# Design review: a minibinder for osmotically-inducible protein Y

This site on osmotically-inducible protein Y, from Pseudomonadota, posed a problem of mixed chemistry. A helix displayed a phenylalanine, threonines and alanines among charged lysines, with serine-bearing loops on either side. A binder had to cover greasy surface while accommodating the polar groups beside it.

Target sequence, possibly a single domain: MAASDTAITTKVKASIFKEPELKSLAIHVETEKGVVMLSGFVESKAEADKAVKAAKAVEGVTSVKSAIKVK

The starting binder had 88 residues, with two helices joined by a loop: NNLLPNLSLEEVEKLEKKVQKFFDKLLAEVEKGIKEADKLVEEPGKETPETREGYKMLDRILDKMSDQHVPAMSILKKMAEKAKKAEQ

Predicted complex (target, then binder):
Amino acid sequence: MAASDTAITTKVKASIFKEPELKSLAIHVETEKGVVMLSGFVESKAEADKAVKAAKAVEGVTSVKSAIKVK
Amino acid sequence: NNLLPNLSLEEVEKLEKKVQKFFDKLLAEVEKGIKEADKLVEEPGKETPETREGYKMLDRILDKMSDQHVPAMSILKKMAEKAKKAEQ
Repeated sequence: MAASDTAITTKVKASIFKEPELKSLAIHVETEKGVVMLSGFVESKAEADKAVKAAKAVEGVTSVKSAIKVK
Repeated sequence: NNLLPNLSLEEVEKLEKKVQKFFDKLLAEVEKGIKEADKLVEEPGKETPETREGYKMLDRILDKMSDQHVPAMSILKKMAEKAKKAEQ
């Protein structure tokens, strides 16, 4: 079995928190069977895209679905 | 509400750097914990209940870090705005 959903969720949250532009945003992360689901509010589409990119960079992520809304 | 301290812009910027360093240090410890948990699952034998609980603990720490970081930065931004107005 590949990395667990719990491990993936933890790594994605750390990856997002590591990004300077994303630290101050409340982005919610859930993982099911390697699919990462992001939600929350950001100030721009660029921030939403950066969050998706940060999640995709994590080992074990098969796809990222974004429900992030731009304020 | 006028509970925000009357700090100069320079003082606000120093406080912001201290807060950022604090959260950067916490993140470094979390990343270290993730690497330690990853080492325990490198064997083909997979995660154990113990490593899964380790990841869950780190996940909760990250949630608390985010819960505190967001309002801390908002307060600092308001303090910086107040300081800028006072200096103009």

All structures and outcomes here are computed predictions, plausible but unverified by measurement. Each mutant was built from and compared with the baseline, the best design up to that point, and every change was in the binder.

## 1. D24N, E31D, D59S, L62K

Predicted binding after D24N, E31D, D59S and L62K was far weaker. The original acids had paired with target K23, K18 and K13, and L62 had rested against target T10, K13 and A14. Removing negative charge and adding a lysine probably suited this positive face poorly, but the mutant could not be placed reliably.

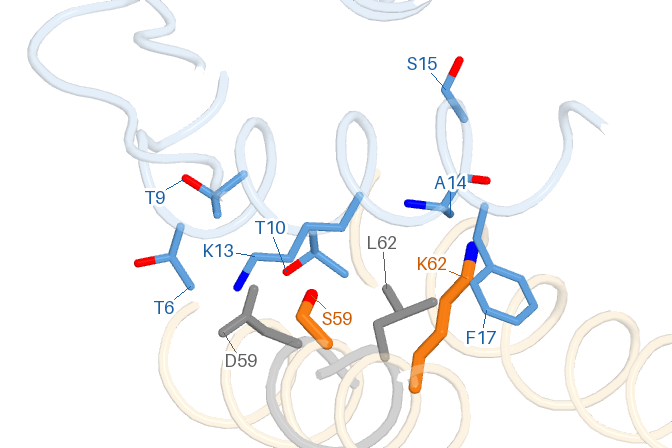
L62K and D59S overlaid on the earlier pose near target T10, K13 and A14, with old side chains gray, new ones orange and target residues blue. The close-ups each come from a single predicted structure, whose polar contacts are dashed; only those that persist from model to model count as bonds in the text.

## 2. Y55S

With Y55S, the binder was expected to bind much less tightly. This second-helix tyrosine had covered target T6 and A7 and made a backbone hydrogen bond to T10. Serine only grazed them, apparently too small to replace the ring.

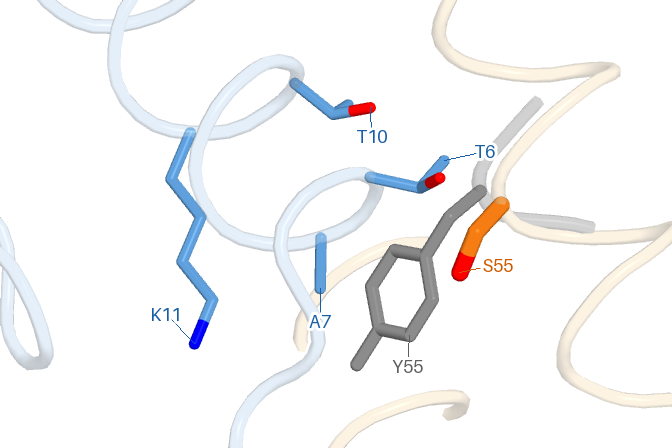
Y55S beside target T6, A7, T10 and K11.

## 3. F23M, I34V, D38P, L62I

The F23M, I34V, D38P and L62I mutant's modelled grip was far looser, with no dependable pose. Binder F23 had met target F17, I34 and L62 had flanked target T10, and D38 had paired with target K11. Proline removed that charge and may have distorted the first helix, though the reshaped hydrophobic residues could also have contributed.

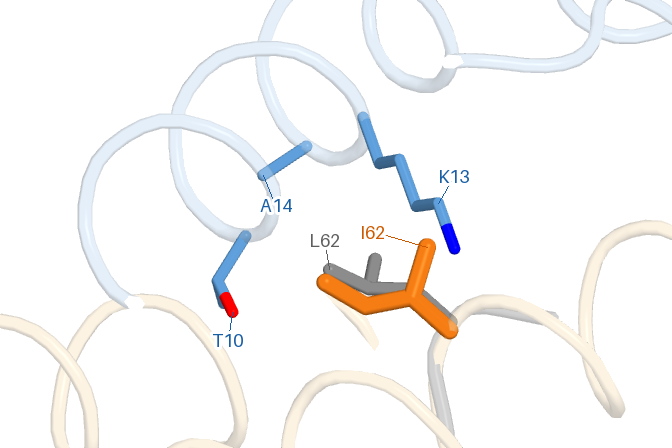
L62I beside target T10, K13 and A14.

## 4. I34Q, E47L, R52L, M65Y

Carrying I34Q, E47L, R52L and M65Y, the binder was predicted to fall far below the baseline. Previously I34 had lain against target T10 and K11, M65 against target F17, and E47 had hydrogen-bonded to target S4. Added polarity or bulk may have spoiled the packing, but the new pose was too uncertain to tell.

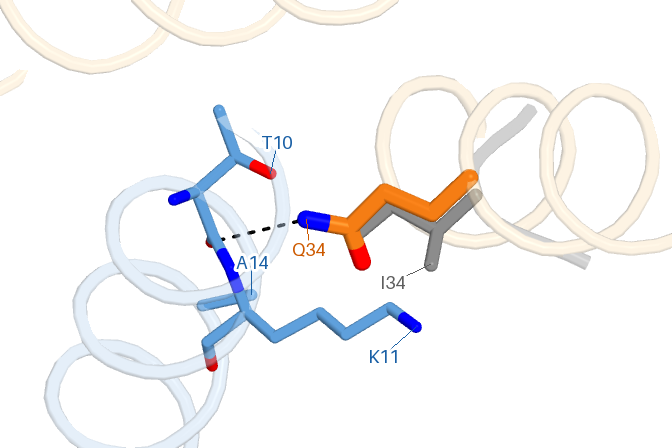
I34Q near target T10, K11 and A14.

## 5. Y55N

Given Y55N, the model expected diminished binding. Asparagine kept the packing with target T6 and A7 and the backbone hydrogen bond to T10, consistent with a smaller loss than serine's. The contacts did not explain the remaining deficit; tyrosine perhaps buried more surface.

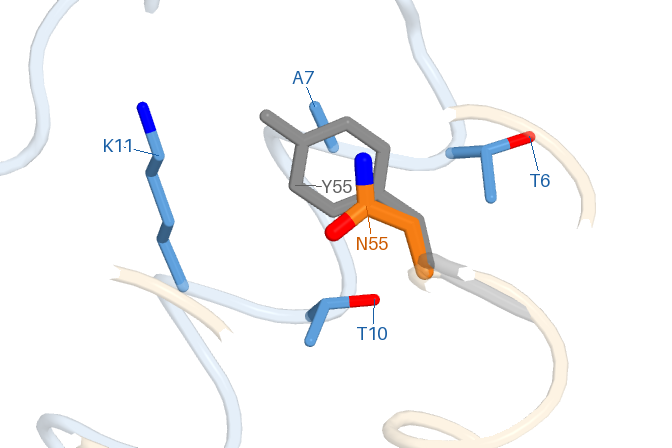
Y55N near target T6, A7, T10 and K11.

## 6. I34H, D59S, M65N, S66V

Computed binding after I34H, D59S, M65N and S66V was weaker. H34 added a hydrogen bond to target T10, S59 replaced the salt bridge to target K13 with a hydrogen bond, and N65 and V66 touched target F17. However, binder Y55 and H69 lost their hydrogen bonds. Polar residues at formerly hydrophobic positions may also have been costly to bury.

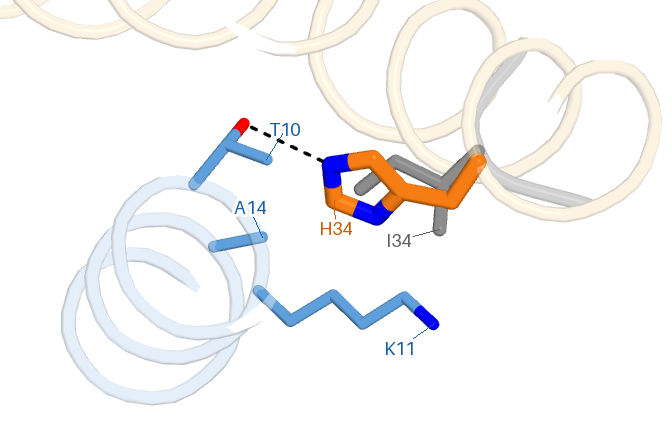
I34H beside target T10, K11 and A14.

## 7. D63Y

With D63Y, the binder was expected to bind less tightly. The second-helix aspartate had formed a salt bridge with target K13, whereas tyrosine found no lasting partner. Charge seemed more useful here than aromatic bulk.

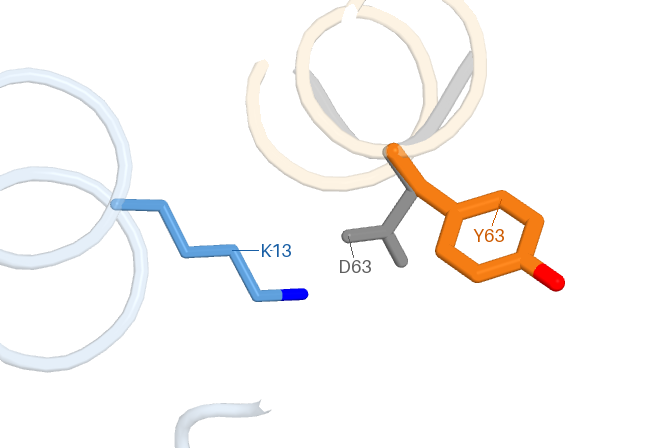
D63Y and target K13.

## 8. L62A

The L62A mutant's predicted grip was far looser. Leucine had spanned target T10, K13 and A14, but alanine reached only K13. Shortening the side chain probably left a hollow in the middle of the interface.

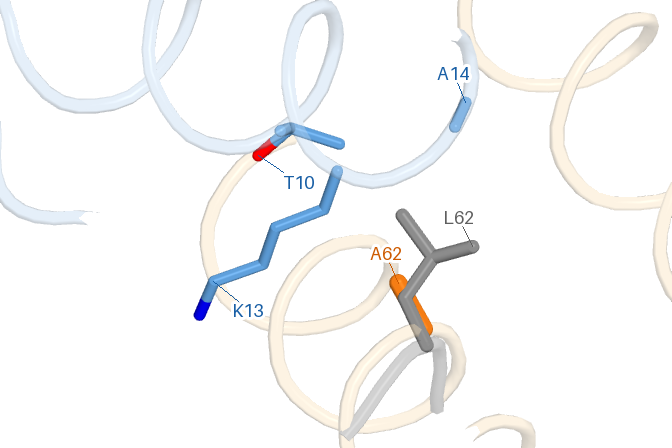
L62A facing target T10, K13 and A14.

## 9. E47K

With E47K, the binder was predicted to perform about like the baseline, and the change was not kept. This loop position lost its hydrogen bond to target S4 and gained nothing steady, suggesting that the bond contributed little.

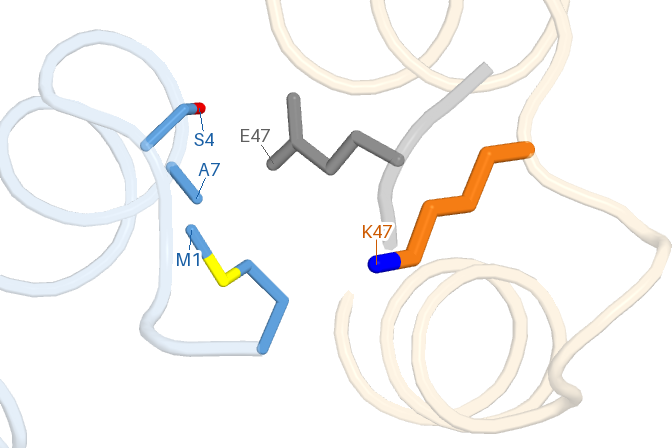
E47K near target M1, S4 and A7.

## 10. L62E

Given L62E, the model expected diminished binding. Glutamate still reached target T10, K13 and A14, and hydrogen-bonded to the A14 backbone. Its length may explain why it cost less than alanine, while the price of stripping water from its charge plausibly left it behind leucine.

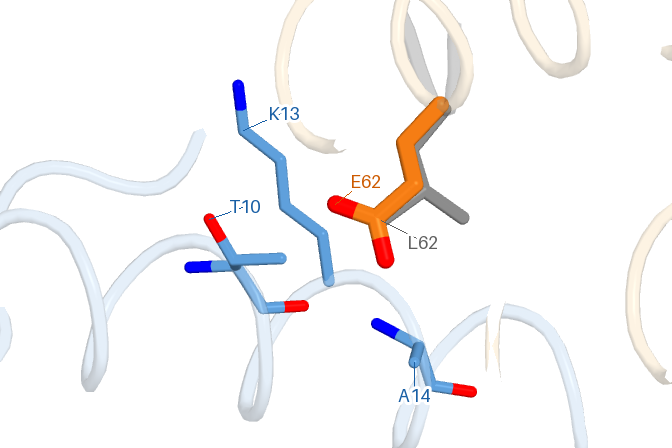
L62E near target T10, K13 and A14.

## 11. R52E

Predicted binding after R52E was stronger, and this became the baseline. Arginine, early in the second helix, had only brushed target T6. Glutamate hydrogen-bonded to target S4 and T6, while binder E47 settled against S4 and bonded to its backbone. A carboxylate is a good acceptor, which likely suited these hydroxyl-bearing residues.

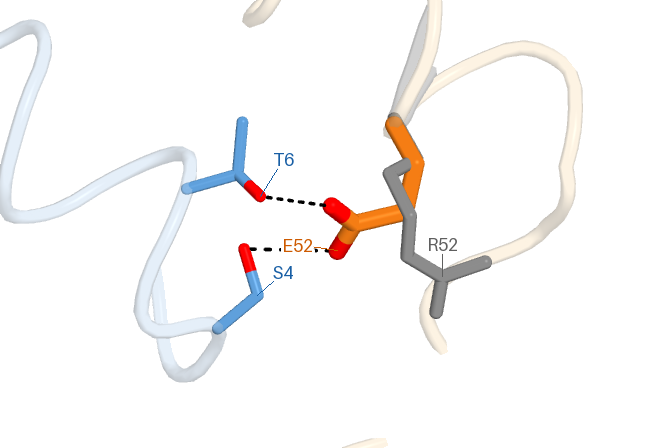
R52E beside target S4 and T6.

## 12. H69Q

With H69Q, the binder was expected to bind more tightly, so the change joined R52E. Glutamine stayed against target F17 and K23 but gave up histidine's contact with S24 and hydrogen bond to the K23 backbone. Meanwhile binder M73 reached target K23, and binder K77 formed a salt bridge with target E43. The more flexible side chain may have let this end of the helix seat better.

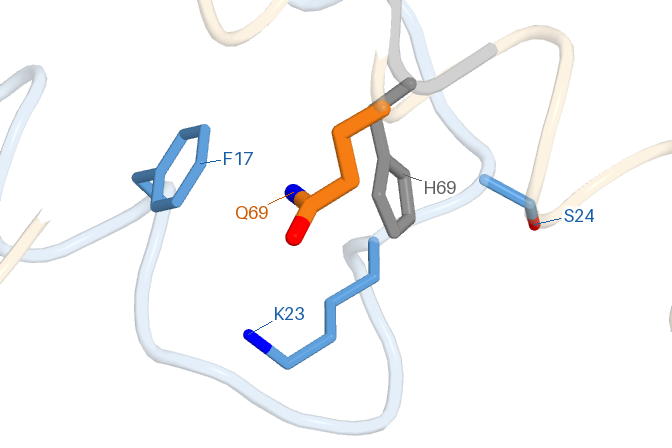
H69Q among target F17, K23 and S24.

## 13. P44A

The P44A mutant's modelled grip was far looser. The loop lost contact with target M1, and the first helix shifted: binder F23 left target F17, and D38 replaced D24 as the partner of target K23. Proline's rigidity may have held the loop in a shape that kept the helices in register with the target.

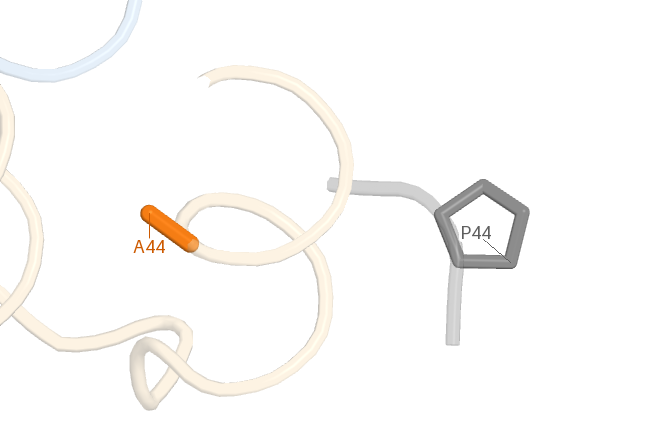
P44A, with the old binder overlaid on the new pose.

## 14. L27R, P44R, E47D, Q69L

Carrying L27R, P44R, E47D and Q69L, the binder was predicted to underperform the baseline. Position 27 lost target A14, and binder E31 lost its salt bridge to target K18, perhaps disturbed by the new positive charge. D47 still bonded to target S4, but R44 and L69 made no lasting contacts, leaving several possible causes.

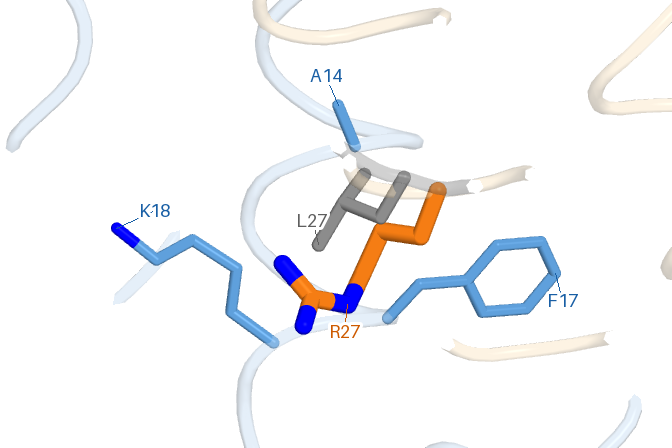
L27R beside target A14, F17 and K18.

## 15. Q20M, F23L, E31K, S66M

Given Q20M, F23L, E31K and S66M, the model expected greatly diminished binding. The methionines found target P20 and A26, but L23 scarcely reached target F17, and K31 ended the salt bridge with target K18. Lost aromatic packing and the charge reversal probably outweighed the additions.

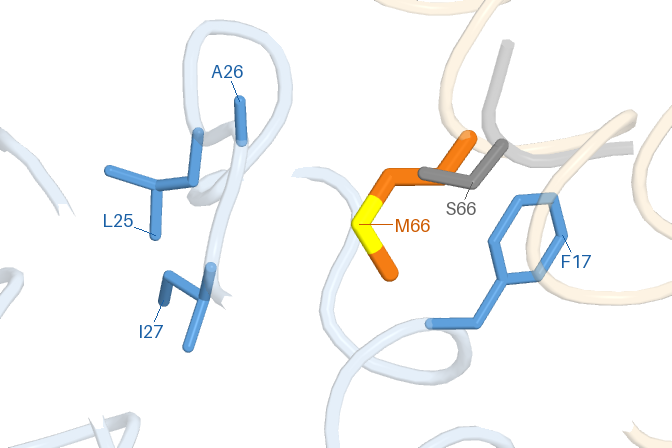
S66M near target F17, L25, A26 and I27.

## 16. E29V, D59S, Q68E, Q69N

Computed binding after E29V, D59S, Q68E and Q69N was weaker. Positions 29 and 68 stayed off the target, and S59 again traded the salt bridge with target K13 for a hydrogen bond. N69 bonded to the backbone of target K23, but both it and binder M73 stopped packing there. Asparagine may have been too short.

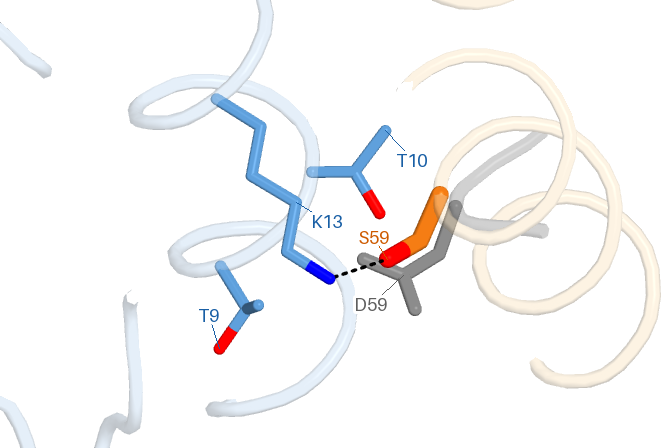
D59S beside target T9, T10 and K13.

## 17. L3N, Q20N, D59S, K82R

With L3N, Q20N, D59S and K82R, the binder was expected to bind more tightly, and all were kept. N20 hydrogen-bonded to target K23, which glutamine had only skimmed. S59 touched target T10 and hydrogen-bonded to K13, while N3 and R82 made no steady contact. N20 plausibly helped, but no change was isolated, and D59S had also appeared in poorer mutants. Binder P44 lost contact with target M1, suggesting that this contact alone did not explain P44A.

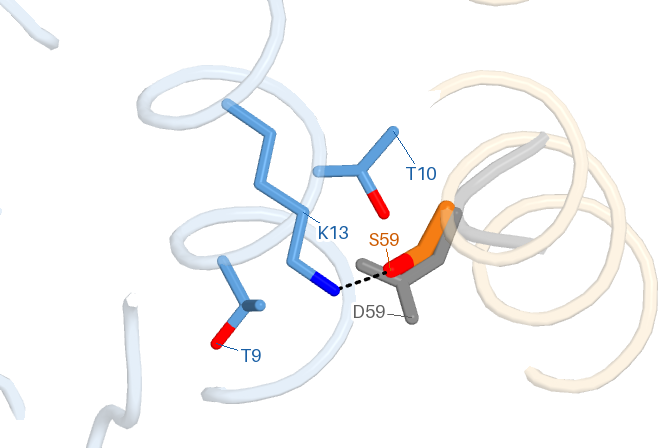
D59S near target T9, T10 and K13.

## The best design

Mutant 17 was best overall, with a confidently modelled interface and predicted binding far better than the start's. It carried L3N, Q20N, R52E, D59S, H69Q and K82R.

Final sequence: NNNLPNLSLEEVEKLEKKVNKFFDKLLAEVEKGIKEADKLVEEPGKETPETEEGYKMLSRILDKMSDQQVPAMSILKKMAERAKKAEQ

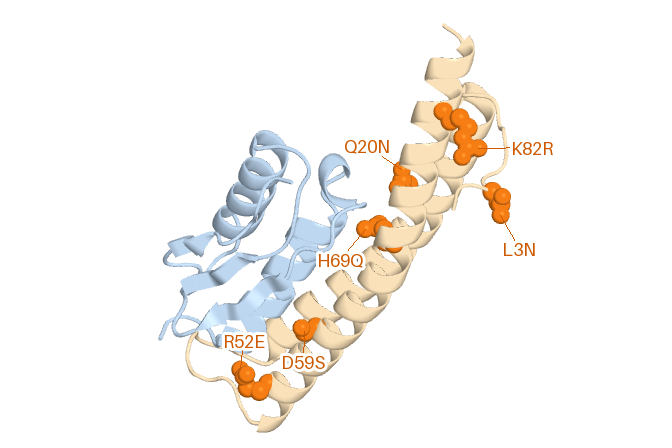
The final complex, with the target pale blue, the binder pale orange and side chains that differ from the start as orange spheres.

## What this target wants

The predictions favored a hydrophobic center, most clearly leucine at binder position 62 against target T10, K13 and A14, and tyrosine at 55 over target T6 and A7. Binder F23, L27, I34 and M65 extended this packing, though they were changed only in groups.

Around that center, they favored acids facing the target's lysines, notably D63, with less direct support for D24 and D38. They also preferred glutamate at 52 for target S4 and T6, glutamine at 69 beside target F17 and K23, and proline at 44. Binder N20 and S59 were supported only in combination, and position 47 tolerated a charge reversal in the starting design.

The changes to avoid were shrinking or charging L62, replacing Y55 with a small polar residue, removing the acid at 63 and giving up the loop proline. Extra hydrogen bonds did not reliably compensate for lost hydrophobic side chains.